# Side-chain edits in a minibinder against a peptidase C39-like domain

The starting design is a largely helical minibinder of 84 residues, directed against a peptidase C39-like domain-containing protein from Lachnospiraceae. All structures and binding outcomes described here come from computation, and none has been measured.

Target sequence: MPYLPTTACRSIENDLLIKDDKKSYTGGNQGWFLSLGYKDIAEYGCGIIAICNFLMCFWKSVYKSKNTVGKDTFTAFVLMVYRKYLNILDTHIIKGLTGFALAKAVNAYFKDNRLPMKARWGFGYNILLKVNKSLQEGMPVILGVGPDLLSFLKKEKGIEVTDIQTGNKAKIYAHYVLIYDCKKENGESFFYISSWGRGYKLSYSDFIRYQKKTFLGFLLSNILEIHNI

Starting binder sequence: DDNEDLYRLMRRFMRRHGFRFDDDDGFYFDIDDDDDEDFRKFLRMIKYLIRRYARKHGVDIRFLIYALYRYWLDPDDFEIFLRL

Co-folded model of the target and the binder:
Amino acid sequence: MPYLPTTACRSIENDLLIKDDKKSYTGGNQGWFLSLGYKDIAEYGCGIIAICNFLMCFWKSVYKSKNTVGKDTFTAFVLMVYRKYLNILDTHIIKGLTGFALAKAVNAYFKDNRLPMKARWGFGYNILLKVNKSLQEGMPVILGVGPDLLSFLKKEKGIEVTDIQTGNKAKIYAHYVLIYDCKKENGESFFYISSWGRGYKLSYSDFIRYQKKTFLGFLLSNILEIHNI
Amino acid sequence: DDNEDLYRLMRRFMRRHGFRFDDDDGFYFDIDDDDDEDFRKFLRMIKYLIRRYARKHGVDIRFLIYALYRYWLDPDDFEIFLRL
């Protein structure tokens, strides 16, 4: 395997770099769209951001581009994807996208670009192996942390994640992120994820625990699988 | 546990109705017209699973249906789900 002289973490993470003047981001931030007048994307667009982060990495890999994507270029790309592929699914304005809606949008994009690829929303508990295989092939993975349908009025929900640079804690719940690396640390596996323009650590054991305790978690919390056809 | 039982039922349903899947993988929704019937079968399976769960635990099924609407299905898919 031609793994020399890069690490999977550094390669894919570099493809996620977005710059705005002197600021750097790890992938896009849906919050940028509030000031652009797209409140629906700012509130419910995490799936669109995850798709566009994936596509940015994909095309940079295909063209072997070293160019850093500017914030304005990324937001324009998001708006193109939104208008072309998710406006047909115009039901997402008042709530986030389902994994099936993401798969439909991505497949329409692949068909339009004549790419021999198919996306499907995953199912089951066997995601660590699938994620590692995709990362070894140089492709990031869209991960969804789904809602807890039975805890509608209960206590705080979701999965705690840790900001890689600051150590600050955040929660992900009913949210899509992009996995760009997976590492073992002290015997435990961690997904390195892009969310809100930042990098976070997500414990794999916490994710699996969430899948198993939430209603239909093996379906509602999973990955978008992308296969060659 | 309940998710384990639901997971086994979902896998059995998928095999019976000829959905493509690997042992550890999900199933495909194709964008082509031939997949509309597969999506309806999938929604019938989800409906069956929530009915079974509601019966076993004495939960009002209308609460589970509302949760699907509120948090998972888009309105067009939910309308299909209600008709099934």

The binder's first helix lies along a largely aromatic surface, with Leu6, Tyr7 and Met10 converging on target Phe218 and Asn3 hydrogen bonding to the nearby target backbone. A short strand and its flanking loops bring acidic residues to target Lys118 and Lys130. The second helix meets target Phe100, Leu219 and Phe215, while the third covers the target loop around Pro147 and Leu149.

Each candidate is made from the best design so far, called the reference, and is compared with it. The starting design is the first reference.

## Phe42 to Tyr

Changing Phe42 to Tyr in the second helix is predicted to be neutral. Either ring rests against target Phe100 and Leu219, suggesting that this arrangement has room for a hydroxyl but no use for it. The reference is unchanged.

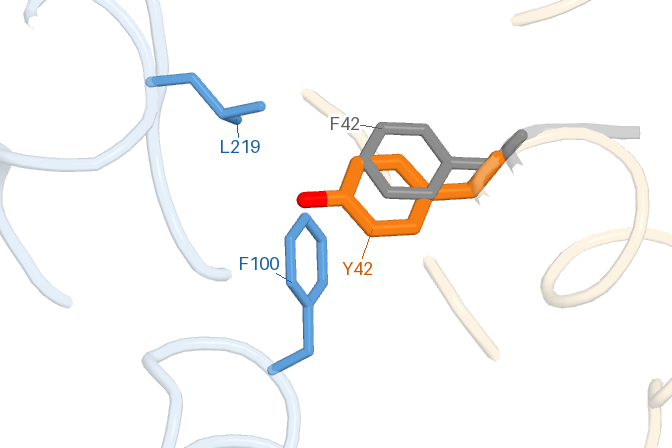
Phe42 to Tyr beside target Phe100 and Leu219, with the old side chain gray, the new one orange and target residues blue. Each close-up shows one of several predicted models, with close polar atoms joined by dashes; the description keeps to bonds found in a majority of the models.

## Leu6 to Val and Phe42 to Tyr

Combining Leu6 to Val with Phe42 to Tyr is expected to give a weaker binder. In the first helix, Leu6 spans target Phe215, Leu216 and Phe218, whereas the shorter valine reaches only Phe218, and the binder shifts position. Since Tyr42 alone makes no clear difference, the lost reach at position 6 is the likely cause. The pair is discarded.

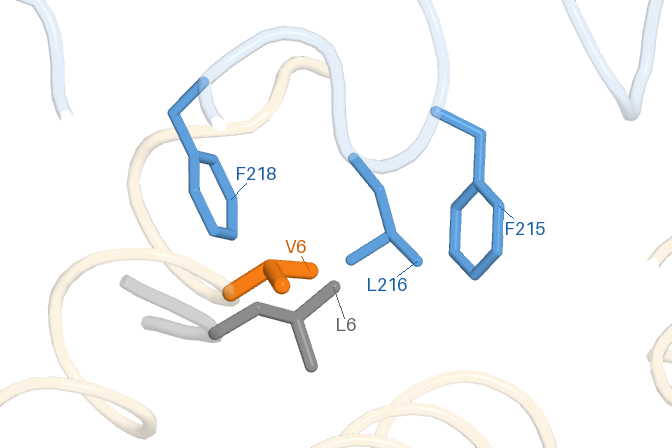
Leu6 to Val, with target Phe215, Leu216 and Phe218.

## Pro75 to Asp

Pro75 to Asp, in the fourth helix, leaves predicted binding essentially unchanged. Proline only grazes target Thr91 and Lys95, and aspartate stays at the fringe of Lys95 without forming a salt bridge. The position appears peripheral, and the edit is not kept.

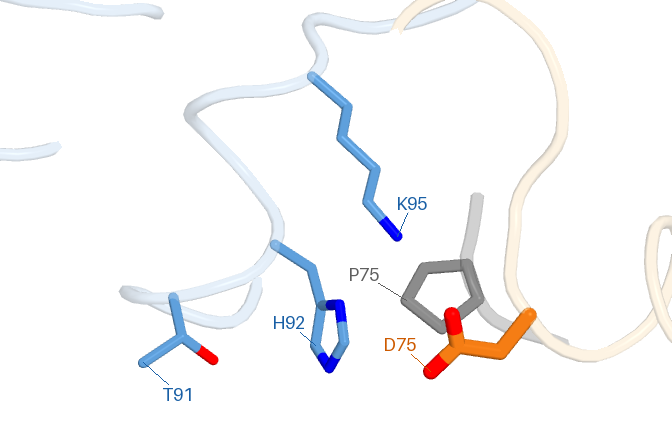
Pro75 to Asp near target Thr91, His92 and Lys95.

## Met10 to Ile and Tyr71 to Val

The candidate with Met10 to Ile and Tyr71 to Val is predicted to bind more weakly. Isoleucine keeps target Phe123 and Phe218 but misses Leu219, which the longer methionine reaches. In the third helix, valine retains target Pro147 but loses Leu149, and binder Tyr69 gives up its backbone hydrogen bond to target Lys95. Either shortened side chain could be responsible, and neither is retained.

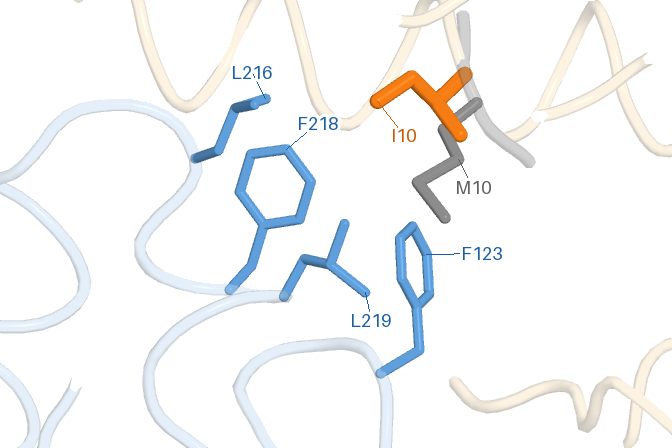
Met10 to Ile among target Phe123, Leu216, Phe218 and Leu219.

## Tyr53 to Asn

Replacing Tyr53 with Asn is predicted to destabilize the complex. The tyrosine, in the second helix, lies against target Leu150 and Phe215, a nonpolar patch that a small amide would probably cover poorly. This candidate cannot be placed reliably on the target, so its own contacts are unknown. Tyr53 stays.

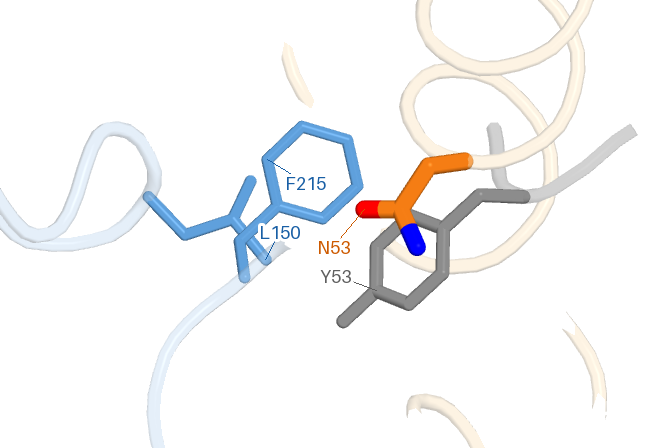
Tyr53 to Asn, with target Leu150 and Phe215.

## Ile31 to Ala and Asp74 to Ser

Two loop edits, Ile31 to Ala and Asp74 to Ser, are together predicted to be beneficial. Isoleucine only brushes target Lys104 and Asn107, while alanine settles against Ala103. Serine gives up the aspartate's hydrogen bond to target Thr91.

The binder strand gains contacts, with Tyr28 hydrogen bonding to target Glu225 and Phe29 meeting target Trp121, although binder Phe42 and Trp72 leave target Phe100. A smaller residue at position 31 may let the strand seat more closely, but the two edits cannot be separated. Both enter the new reference.

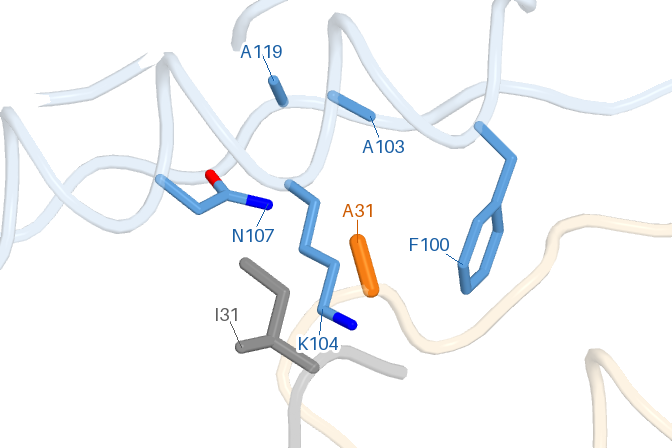
Ile31 to Ala, with the old binder laid onto the new pose, near target Phe100, Ala103, Lys104, Asn107 and Ala119.

## Gly26 to Met

With Gly26 changed to Met, the design is predicted to bind more tightly. Glycine, in the loop before the strand, makes only glancing contact with the target. Methionine reaches target Phe123, Gly124, Asn126, Ile127, Lys130 and Ile223, so its flexible, nonpolar chain appears to fill a vacant recess.

The surrounding loop engages too: binder Asp22 forms a salt bridge with target Lys130, and the Asp24 backbone hydrogen bonds to target Asn126. These gains evidently outweigh the departure of binder Met10, Met14 and Phe21 from target Phe123. Met26 joins the reference.

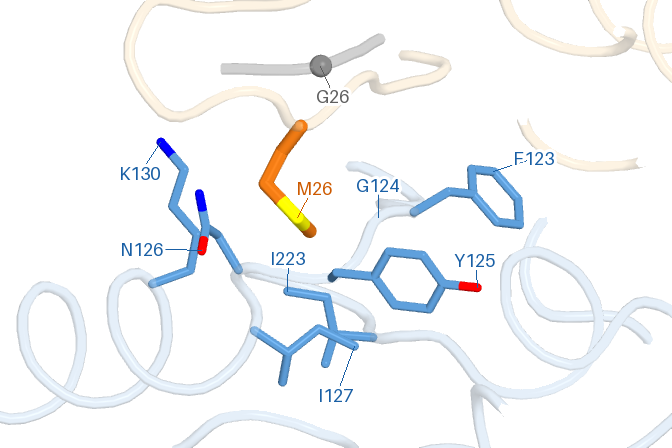
Gly26 to Met among target Phe123, Gly124, Tyr125, Asn126, Ile127, Lys130 and Ile223.

## Ala67 to Ser and Tyr71 to Phe

Ala67 to Ser and Tyr71 to Phe, both in the third helix, are predicted to be neutral as a pair. Serine keeps the contact with target Leu149 and adds a hydrogen bond to its backbone, while phenylalanine meets target Pro147 as tyrosine does. The new bond may merely repay the cost of taking a hydroxyl out of water. The reference stands.

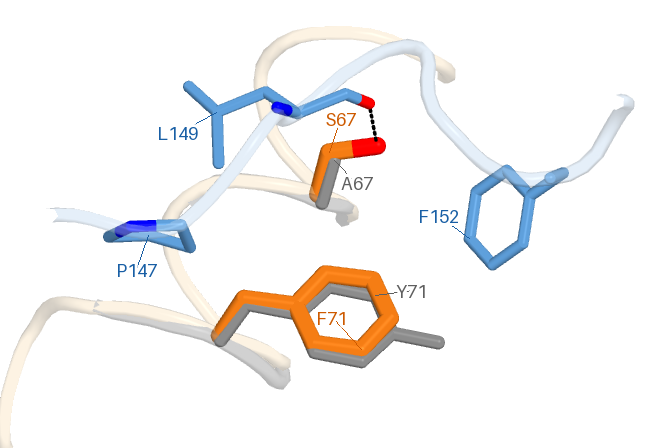
Tyr71 to Phe and Ala67 to Ser beside target Pro147, Leu149 and Phe152.

## Tyr7 to Asn and Leu68 to Asp

The combination of Tyr7 to Asn and Leu68 to Asp is predicted to be strongly deleterious. Asn7 loses target Tyr125 and bonds to the backbone of target Gln211 and Lys212. Asp68, in the third helix, abandons target Leu149 for a hydrogen bond to Tyr173. The binder shifts, and its Asn3 loses its established backbone partners. New polar contacts seem a poor exchange for nonpolar burial and the original seating, and both edits are dropped.

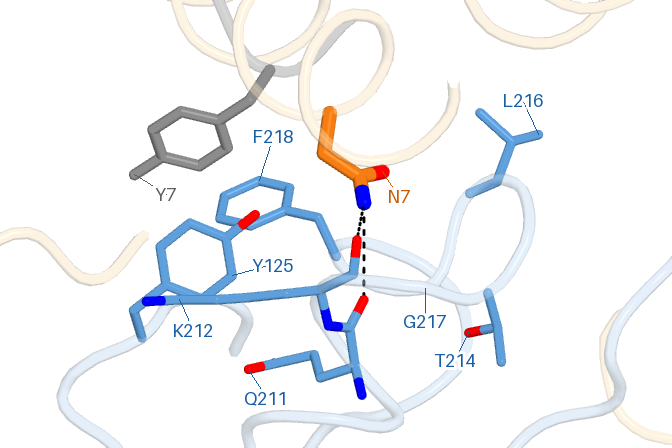
Tyr7 to Asn, with target Tyr125, Gln211, Lys212, Thr214, Leu216, Gly217 and Phe218.

## Phe42 to Tyr with Met26, Ala31 and Ser74

On the present reference, Phe42 to Tyr is predicted to weaken binding. Phe42 now sits against target Trp121, Phe123 and Leu219, and tyrosine trades Trp121 for Phe100. Binder Met26 also loses target Ile223, and binder Tyr28 loses its hydrogen bond to target Glu225. The hydroxyl, tolerated in the starting design, plausibly disturbs the more closely seated strand, showing how an edit can depend on its background. Phe42 remains.

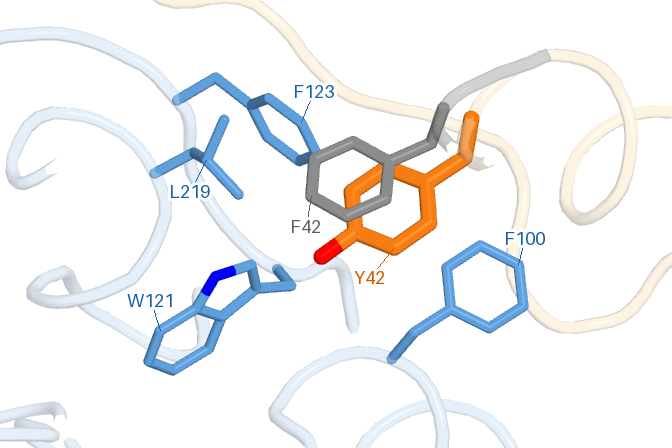
Phe42 to Tyr among target Phe100, Trp121, Phe123 and Leu219.

## Asn3 to Leu and Phe29 to Glu

A much weaker binder is expected from Asn3 to Leu with Phe29 to Glu. Leucine touches target Lys213, Thr214 and Phe215 but cannot reproduce the amide's hydrogen bonds to the backbone of target Lys212, Thr214 and Leu216. Phe29 pairs its backbone with target Trp121 and lays its ring against Trp121 and Phe123, whereas glutamate holds no lasting contact. The binder's acidic loop also loses contacts with target Lys130. Either edit could account for the damage, and neither is kept.

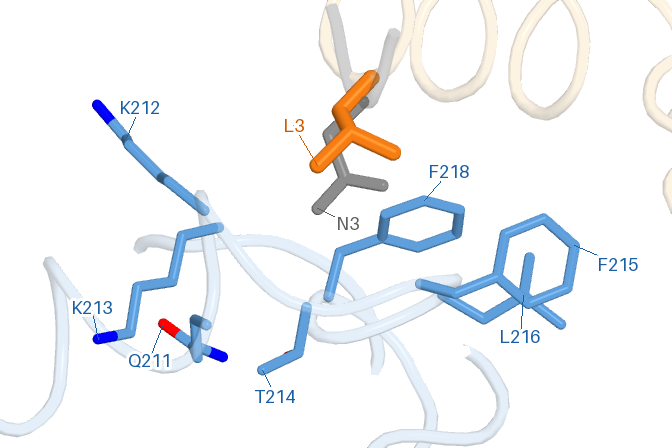
Asn3 to Leu beside target Gln211, Lys212, Lys213, Thr214, Phe215, Leu216 and Phe218.

## Asn3 to Tyr and Asp22 to Gln

Asn3 to Tyr together with Asp22 to Gln is predicted to destabilize the complex severely. Tyrosine lies against target Gln211, Lys212 and Phe218 without the asparagine's hydrogen bonds. Uncharged glutamine forfeits the salt bridge to target Lys130, and binder Asp24 loses packing there too. Both Asn3 replacements thus suggest that bulk cannot substitute for those hydrogen bonds, though each comes with a second edit and a disturbed acidic loop. The reference is retained.

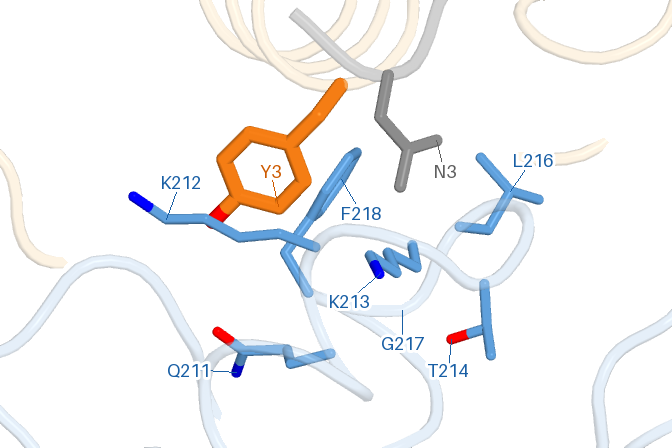
Asn3 to Tyr, with target Gln211, Lys212, Lys213, Thr214, Leu216, Gly217 and Phe218.

## Ala67 to Leu and Trp72 to Tyr

The candidate carrying Ala67 to Leu and Trp72 to Tyr is expected to be a stronger binder. Leucine only skims target Leu149 and Leu150, where alanine rests directly on Leu149. Tyrosine keeps the tryptophan's contacts with target Pro147 and Leu220 but not Trp121. In the second helix, binder Leu49 gains target Phe218, which hints at a subtle repacking, but the contacts do not clearly explain the improvement. Both edits are carried forward.

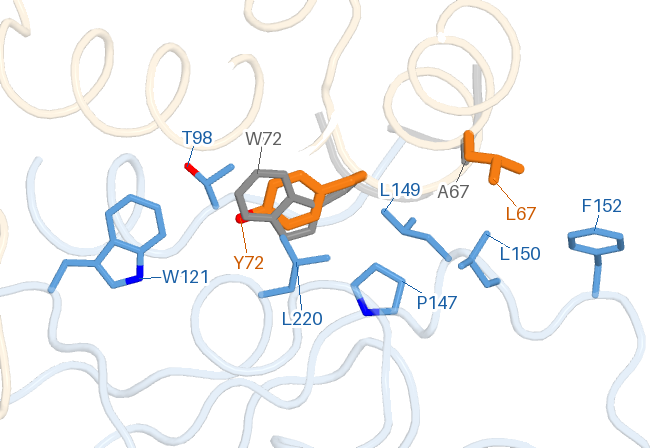
Trp72 to Tyr and Ala67 to Leu, with target Thr98, Trp121, Pro147, Leu149, Leu150, Phe152 and Leu220.

## Tyr69 to His and Arg70 to Glu

Predicted binding changes little with Tyr69 to His and Arg70 to Glu. Position 69 hydrogen bonds to target Lys95 through its backbone, which histidine does equally well. Position 70 remains at the margin of that lysine, probably too loosely placed for the charge reversal to matter. Neither edit is adopted.

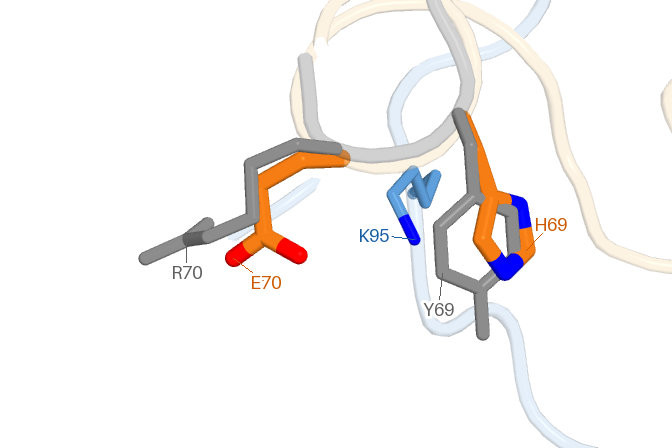
Tyr69 to His and Arg70 to Glu near target Lys95.

## Phe29 to Val and Tyr71 to Asn

Phe29 to Val with Tyr71 to Asn is predicted to be neutral. Valine, a good strand former, preserves the backbone pairing with target Trp121 and the contacts with Trp121 and Phe123, and adds Phe100. Asn71 lies against target Pro147 and Leu149, which tyrosine scarcely reaches in this reference. Neither position seems to require a ring. The reference stays as it is.

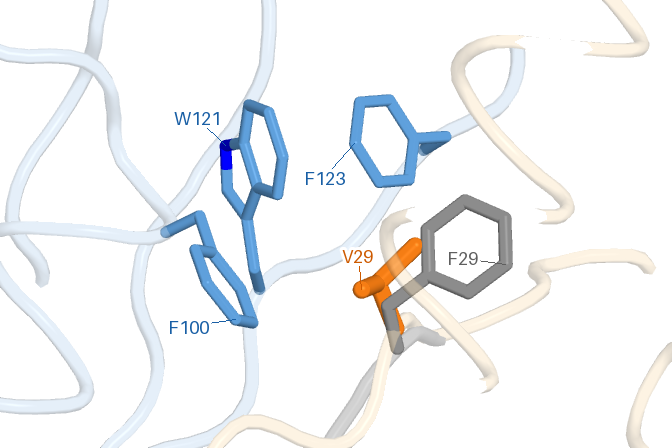
Phe29 to Val beside target Phe100, Trp121 and Phe123.

## Leu6 to Phe and Leu73 to Asp

With Leu6 to Phe and Leu73 to Asp, the design is predicted to bind far more weakly. Phe6 keeps target Leu216 and Phe218 but, like valine earlier, loses Phe215. Asp73, in the loop after the third helix, replaces a backbone hydrogen bond to target Lys95 with a salt bridge, while neighbouring binder Tyr72 loses target Pro147 and Leu220. Poor fit at either site may be responsible, and the pair is discarded.

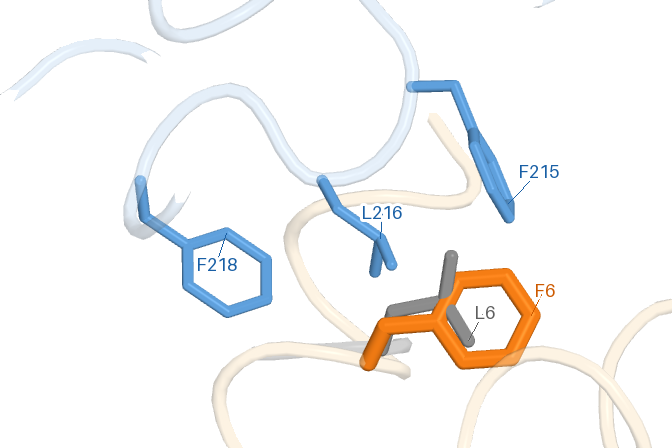
Leu6 to Phe, with target Phe215, Leu216 and Phe218.

## The resulting design

The best design combines Gly26 to Met, Ile31 to Ala, Ala67 to Leu, Trp72 to Tyr and Asp74 to Ser. It is predicted to bind much more tightly than the starting design, and its interface is modelled with confidence.

Final binder sequence: DDNEDLYRLMRRFMRRHGFRFDDDDMFYFDADDDDDEDFRKFLRMIKYLIRRYARKHGVDIRFLIYLLYRYYLSPDDFEIFLRL

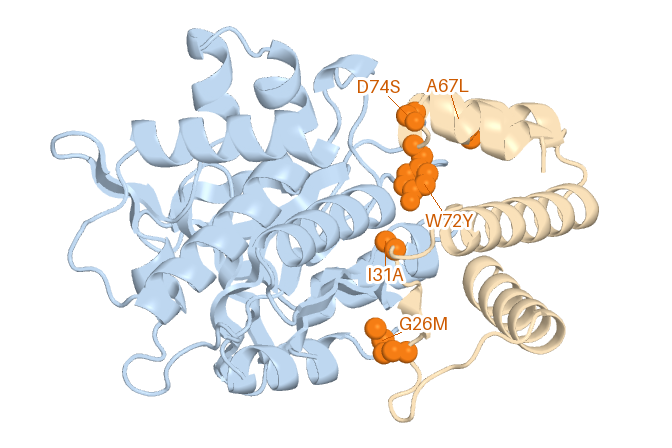
The whole final complex, with the target pale blue, the binder pale orange and side chains that differ from the start as orange spheres.

## What the target wants from a binder

Around target Phe215 to Leu219, the predictions favor well-fitted nonpolar side chains: binder Leu6, Tyr7, Met10, Phe42 and Tyr53. Beside them, Asn3 supplies a small amide that bonds to the target backbone. Phe42 and Tyr53 are supported by single edits, while the others rest on paired ones.

Along target Trp121 to Phe123, they favor a backbone-paired binder strand with a nonpolar residue at position 29, either Phe or Val. It is flanked by a long nonpolar side chain at 26, the clearest individual gain, and probably a small one at 31. Nearby binder aspartates complement target Lys118, Lys130 and Lys133. In the third helix, Leu68 and Tyr72 cover the nonpolar patch at target Pro147, Leu149 and Leu220, while binder positions 69, 70, 71 and 75 appear more permissive.

The predictions argue against resizing Leu6, replacing Asn3 with a bulky residue, adding a hydroxyl at 42 once the strand is seated, or removing the charge at 22. They also disfavor candidates with small polar or acidic residues at 7, 29, 53, 68 or 73, even when these bring a new hydrogen bond or salt bridge.